Q: The target is a KTSC domain-containing protein from the Sinorhizobium/Ensifer group: MRILRSSAILDSSAIHEVRYDVPRRTLSVWFLGNRRPYHYLDVPEEVYEELLHADSAGNYFNRHIRHHYGFLH

The starting antibody Fv, numbered sequentially along each chain, is: VH: QVQLVQSGAEVKKPGSSVKVSCKASGGSFSTNPVHWVRQAPGQGLEWMGIINPKSGVAYYNQRFKGRVTITADESTSTAYMELSSLRSEDTAVYYCARYESDEEYGESYWVWGQGTLVTVSS VL: DIVMTQTPLSLSVTPGQPASISCRSSQSLQLNDGLSLLHWYLQKPGQSPQLLIYEGSNRFSGVPDRFSGSGSGTDFTLKISRVEAEDVGVYYCMQDLEPRLTFGQGTKLEIK

Modelled complex:
Amino acid sequence: MRILRSSAILDSSAIHEVRYDVPRRTLSVWFLGNRRPYHYLDVPEEVYEELLHADSAGNYFNRHIRHHYGFLH
Amino acid sequence: QVQLVQSGAEVKKPGSSVKVSCKASGGSFSTNPVHWVRQAPGQGLEWMGIINPKSGVAYYNQRFKGRVTITADESTSTAYMELSSLRSEDTAVYYCARYESDEEYGESYWVWGQGTLVTVSS
Amino acid sequence: DIVMTQTPLSLSVTPGQPASISCRSSQSLQLNDGLSLLHWYLQKPGQSPQLLIYEGSNRFSGVPDRFSGSGSGTDFTLKISRVEAEDVGVYYCMQDLEPRLTFGQGTKLEIK
Repeated sequence: MRILRSSAILDSSAIHEVRYDVPRRTLSVWFLGNRRPYHYLDVPEEVYEELLHADSAGNYFNRHIRHHYGFLH
Repeated sequence: QVQLVQSGAEVKKPGSSVKVSCKASGGSFSTNPVHWVRQAPGQGLEWMGIINPKSGVAYYNQRFKGRVTITADESTSTAYMELSSLRSEDTAVYYCARYESDEEYGESYWVWGQGTLVTVSS
Repeated sequence: DIVMTQTPLSLSVTPGQPASISCRSSQSLQLNDGLSLLHWYLQKPGQSPQLLIYEGSNRFSGVPDRFSGSGSGTDFTLKISRVEAEDVGVYYCMQDLEPRLTFGQGTKLEIK
């Protein structure tokens, strides 16, 4: 792991933690009940910032991220 | 609305390869990922992998141990799944699926291709 | 992986009678707003899966109102109030809370 990351605990029903890797444009998402993250690929930094500042992070994730990017796991 | 149209049925010998196509029509090939799922006769559904059509990066179910290759051609709105070193237990119907949003009616749902039967027999 | 378990695996129903299919997930599929990322499909003989119910209880466009979904958290139910001959096929629950999709084993519904 390297670089500037922002780590946040999203107390949404399904997400326990997110981290964003600026150079790789990768959003890592830890779902509840899963110790290994999903690494969402090609996520713009603007989308990560909107997620962090959304009135409902869970709603934003569902509408804009969950099924809109490929992943590694 | 969007339809995913797959290539036709194939009969293959053990040890060979098969490549199934999945073309989006009735809309544009979206940036949403394409998933591949298979169903052996009389069995349930098994997730095989995913492709990000914009980047071309794929992720696979480890059960296939490098036998599956998923690719996409954004210019033709087509995704492909290739399965190599075929065995008789690979006889199945292979489906593609993509998440779609219908803003006009406010519904989001998974669209499935019609399926491609691949039969592996000596 | 989120494990999805359906019961029963097979169901034989007299036309006009109700049917009920259960799906249990290994972890909660419920979001903060009460929606559940659990969907029901019918696969008619020789066809691809077709959506019946999305997000736990929402009937998809064109699906007859005799189909209903209920439940929350880890326990979900699909009900058919009056089974018709066209309802024959295999019913699957699917979760997409995690993007690695997983499915129940399927419930085969037959007319007796």

A: Every structure and outcome here comes from computational prediction, not measurement.

Q: With H: and L: marking the antibody's heavy and light chains, and target residues unprefixed, what does H:Pro33Asn/L:Leu31Met do in round one?

A: The modelled interface improves, making this the current lead. H:Pro33 rests against His68, Tyr69 and Gly70, whereas asparagine hydrogen-bonds to the backbone of His67 and Tyr69, plausibly because it has donors that proline lacks. L:Met31 trades a backbone hydrogen bond to Ser13 for packing against Ile15 and Gly58. Either edit could drive the gain.

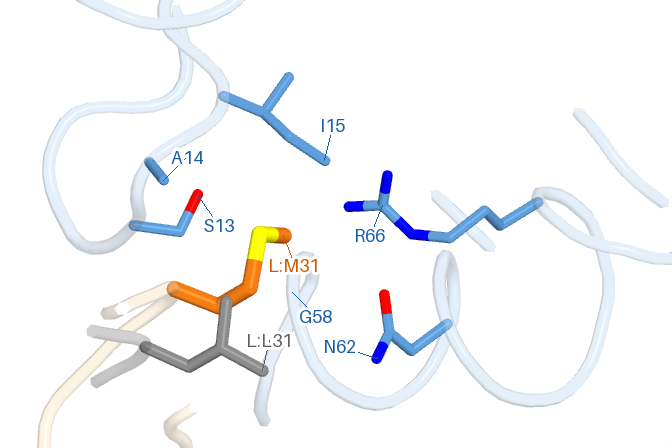
L:Leu31Met is shown near Ser13, Ile15 and Gly58, with the old side chain gray, the new one orange and target residues blue. Each close-up shows one of several predicted models, with close polar atoms joined by dashes; the discussion ignores those that don't recur across predictions.

Q: What about H:Asn33Ile/H:Gly106Trp?

A: It is predicted to be severely damaging, and no reliable binding arrangement emerges. Isoleucine cannot reproduce asparagine's side-chain hydrogen bonds, while tryptophan adds bulk where glycine has no lasting target contact. Both are plausible causes.

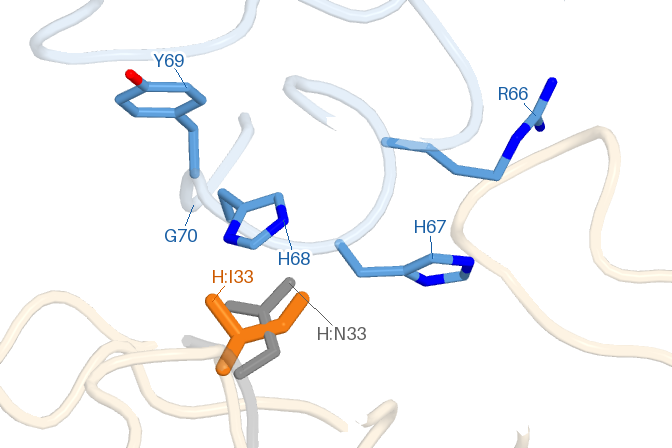
H:Asn33Ile is shown with His67, His68 and Tyr69.

Q: How does H:Lys54Ser/H:Trp110Leu fare?

A: The modelled interface deteriorates sharply, leaving the antibody's placement uncertain. H:Lys54 has no consistent target partner, but H:Trp110 lies against His67, so losing its aromatic ring may matter.

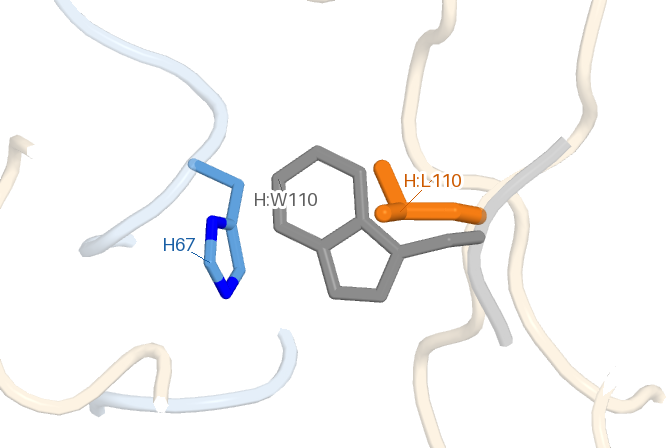
H:Trp110Leu is overlaid on the earlier design's pose beside His67.

Q: And H:Tyr59Lys/L:Asp96Asn?

A: Heavy damage is predicted, with no dependable pose. Lysine replaces a ring that meets Phe71, and asparagine removes a negative charge at the fringe of Arg66 and His67. Both make the antibody more positive, which might suit this region poorly.

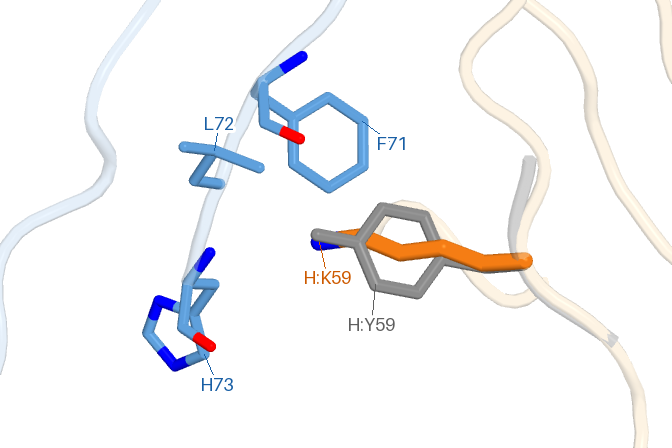
H:Tyr59Lys is overlaid on the earlier design's pose near Phe71, Leu72 and His73.

Q: What happens with H:Tyr59Ile/L:Leu37Thr?

A: The pair is predicted to be tolerated, with about no change, so the current lead stays. The antibody sits differently, with H:Ile59 against Leu72 instead of Phe71. L:Thr37 loses leucine's faint contact with Asn62 and Arg66.

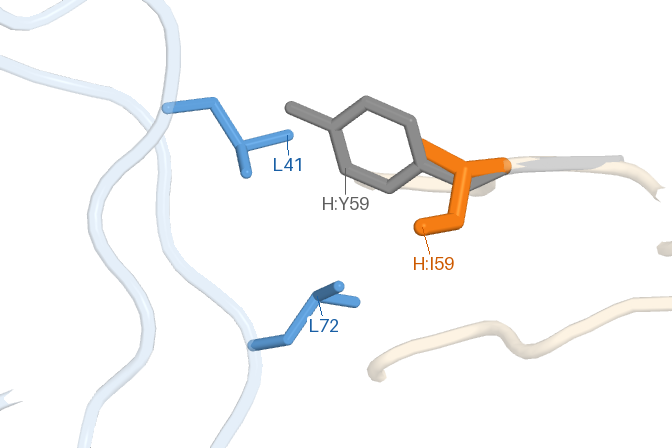
H:Tyr59Ile appears with Leu41 and Leu72, the old binder superimposed on the new pose.

Q: What does round six, L:Leu35His/L:Leu97Trp, give?

A: The modelled interface deteriorates. In the current lead, L:Leu35 touches Asn59 and the L:Leu97 backbone bonds to Arg66. The variant docks differently, with histidine against Arg35 and tryptophan against Arg19 and Trp30. These new contacts apparently fail to compensate.

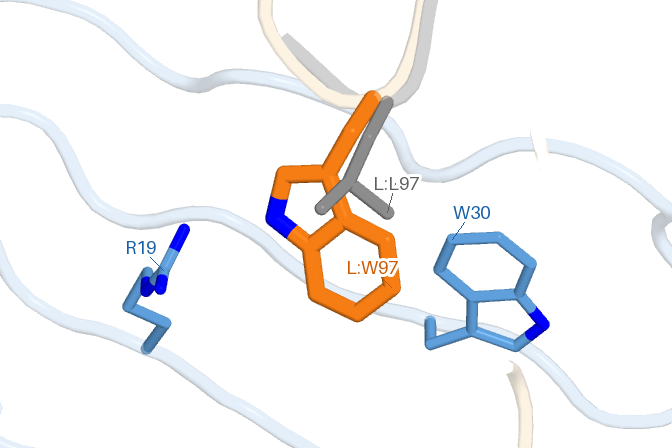
L:Leu97Trp appears with Arg19 and Trp30, the old binder superimposed on the new pose.

Q: And H:Asn52Gly/H:Tyr99Arg?

A: This is predicted to be very damaging. The pose changes, and glycine only grazes Leu72, where asparagine lay against Tyr69 and Gly70. Tyrosine's packing with His67 gives way to an arginine that bonds to the His73 backbone but sits near Arg36, where like charges may repel.

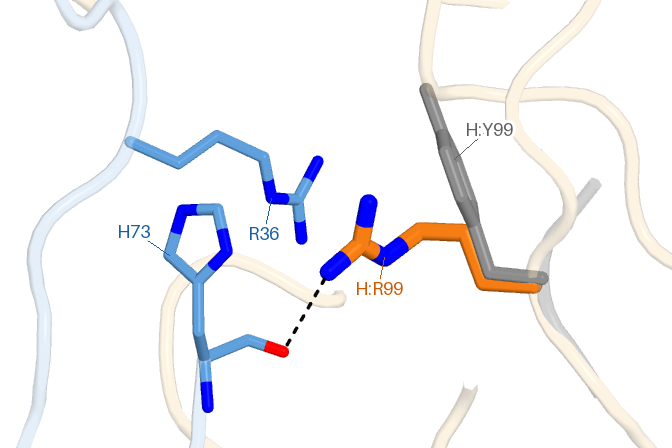
H:Tyr99Arg appears with Arg36 and His73, the old binder superimposed on the new pose.

Q: What comes of H:Thr31Gln/H:Asn52Gln?

A: The modelled interface deteriorates greatly. In an altered pose, H:Gln31 loses threonine's marginal contact with His68, and H:Gln52 leaves Tyr69 and Gly70 to brush Leu72. The contacts do not explain why the antibody moves.

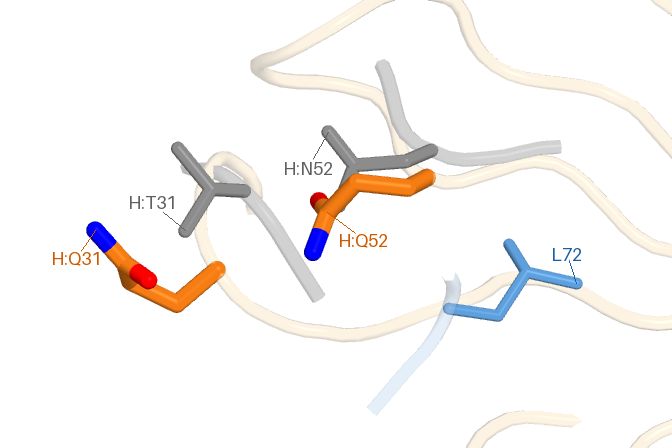
H:Thr31Gln/H:Asn52Gln appears with Leu72, the old binder superimposed on the new pose.

Q: How about H:Asn33Tyr/H:Tyr99Pro?

A: Severe damage is predicted, and the complex cannot be placed with confidence. Both original residues contact His67. Tyrosine may be too large for asparagine's position, while proline removes an aromatic ring and could distort the third heavy-chain loop.

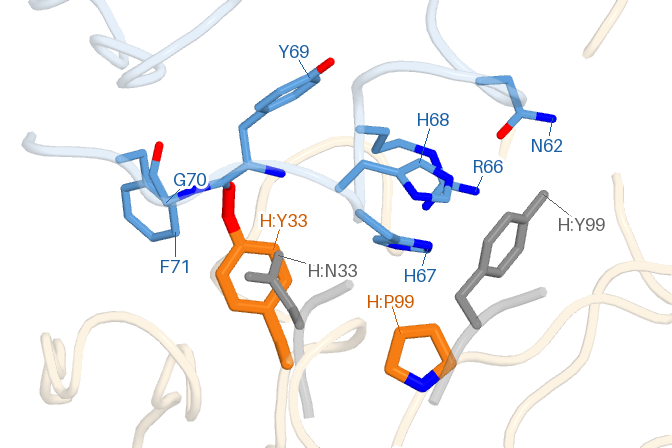
H:Asn33Tyr/H:Tyr99Pro is shown with His67, His68 and Tyr69.

Q: What is the outcome of L:Met31Tyr/L:Leu37Gln?

A: It is predicted to be damaging. L:Tyr31 keeps Gly58, touches Asn62 and bonds through its backbone to Ser12, but gives up Ile15. Neighbouring L:Asn32 loses its hydrogen bond to Ser56, while L:Gln37 remains as peripheral as leucine. Flexible methionine may fit here better than a rigid ring.

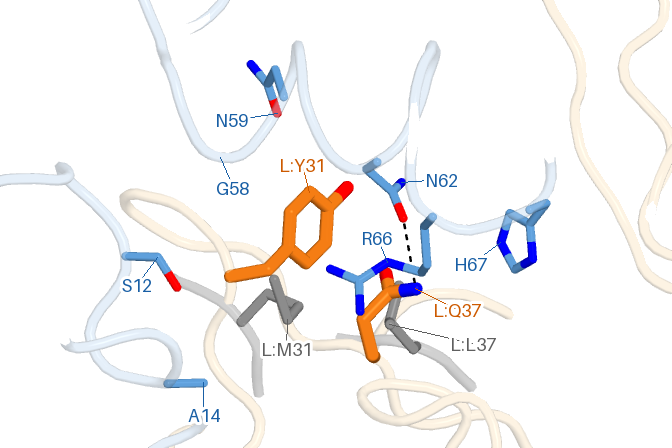
L:Met31Tyr/L:Leu37Gln is shown with Ser12, Gly58, Asn62 and Arg66.

Q: And round eleven, H:Trp110Phe/L:Asn32Asp?

A: This pair is predicted to be advantageous and joins the current lead. Phenylalanine preserves the aromatic contact with His67. Aspartate keeps the bond to Ser56 and now nestles against Gly58, hydrogen-bonding to its backbone. A carboxylate is a good acceptor for backbone NH groups, which may explain the gain, though neither edit is tested alone.

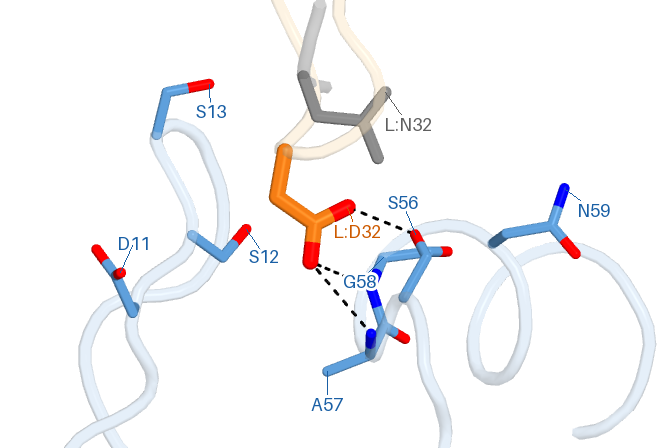
L:Asn32Asp is shown with Ser56, Gly58 and Asn59.

Q: What does L:Asp32Tyr/L:Asp96Gln do?

A: The modelled interface deteriorates steeply, with no trustworthy pose. Tyrosine probably cannot mimic the compact L:Asp32 beside Ser56 and Gly58. L:Asp96 bonds to Arg66 through its backbone, so glutamine's part is less clear.

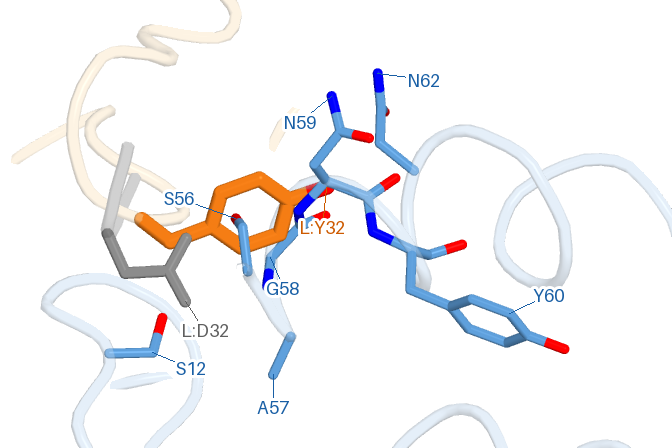
L:Asp32Tyr is overlaid on the earlier design's pose near Ser56, Gly58 and Asn59.

Q: And L:Asp32Glu/L:Asp96Gly at the same positions?

A: That is predicted to be highly damaging too. Yet glutamate still bonds to Ser56, its backbone partner shifting from Gly58 to Ala57, and glycine retains the bond to Arg66. H:Asn33 loses its packing with His67, but contacts appear elsewhere. These changes do not readily explain so large a loss.

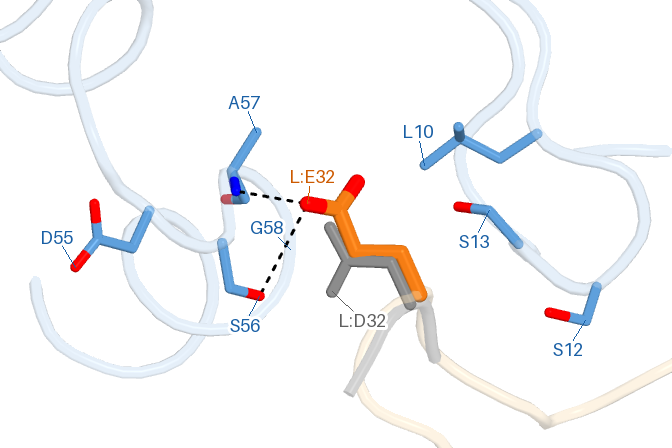
L:Asp32Glu is shown with Ser56, Ala57 and Gly58.

Q: How does H:Ser30Asn/L:Glu98Leu fare?

A: The modelled interface improves, and both edits carry forward. Neither H:Ser30 nor its replacement engages the target steadily. L:Leu98 stays against Phe31 while giving up glutamate's hydrogen bonds to Asn34 and Tyr38. A nonpolar side chain may suit that aromatic neighbour better than a charge, though an indirect effect of H:Asn30 remains possible.

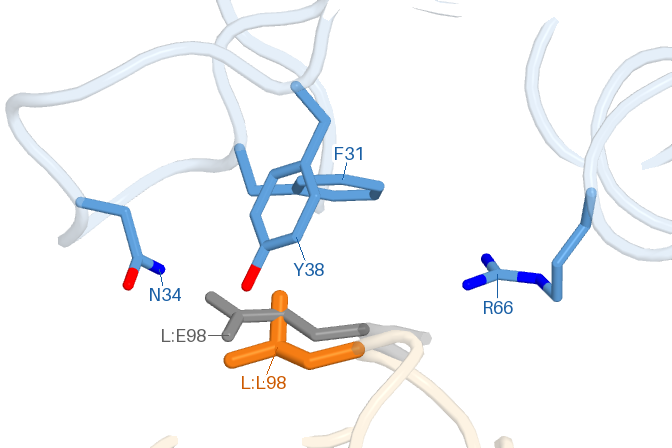
L:Glu98Leu is shown with Phe31, Asn34 and Tyr38.

Q: What about H:Asn52Gln/L:Gln30Leu?

A: It is predicted to be damaging. Both positions keep their partners: His68, Tyr69 and Gly70 for H:Gln52, and Ser13 for L:Leu30. However, L:Met31 loses its backbone bonds to Ser12 and Ser13 and its packing with Ile15. That may outweigh the contacts gained by L:Asp32 and H:Val57.

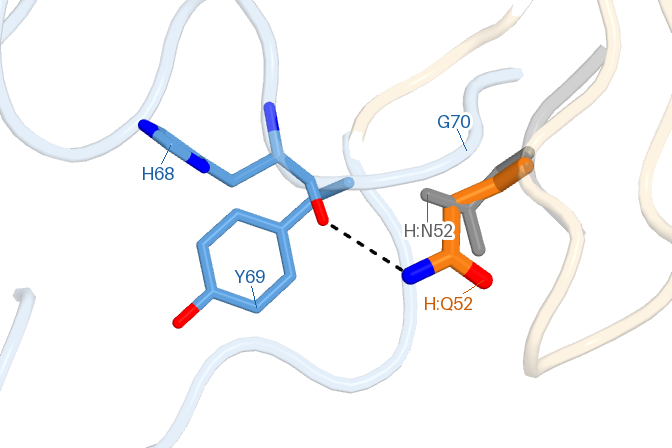
H:Asn52Gln is shown with His68, Tyr69 and Gly70.

Q: Which design is best overall?

A: The design from round fourteen, carrying H:Ser30Asn/H:Pro33Asn/H:Trp110Phe/L:Leu31Met/L:Asn32Asp/L:Glu98Leu, has a confidently modelled interface and is predicted to be far better than the start.

Its sequence is: VH: QVQLVQSGAEVKKPGSSVKVSCKASGGSFNTNNVHWVRQAPGQGLEWMGIINPKSGVAYYNQRFKGRVTITADESTSTAYMELSSLRSEDTAVYYCARYESDEEYGESYFVWGQGTLVTVSS VL: DIVMTQTPLSLSVTPGQPASISCRSSQSLQMDDGLSLLHWYLQKPGQSPQLLIYEGSNRFSGVPDRFSGSGSGTDFTLKISRVEAEDVGVYYCMQDLLPRLTFGQGTKLEIK

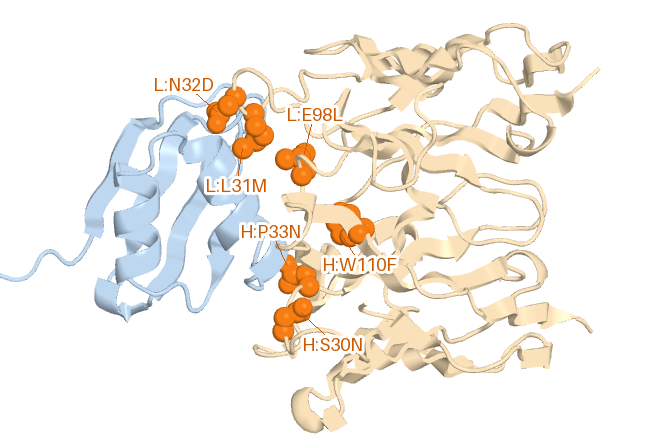
The whole final complex shows the target in pale blue, the binder in pale orange and side chains differing from the start as orange spheres.

Q: What does this target want from a binder?

A: Around His67 to Gly70, the predictions favor compact hydrogen-bonding side chains, H:Asn33 and H:Asn52, with aromatic H:Tyr99 and H:Phe110 against His67. In the light chain they favor flexible, nonpolar L:Met31 near Ile15, a short acceptor like L:Asp32 near Ser56 and Gly58, and hydrophobic L:Leu98 against Phe31. They also favor keeping L:Asp96 and L:Leu97, whose backbones bond to Arg66.

Because the edits come in pairs, individual preferences are inferences. With that caveat, the predictions argue against bulky rings replacing H:Asn33, L:Met31, L:Asp32 or L:Leu97, against lengthening H:Asn52 or L:Asp32, and against removing the aromatic rings beside His67.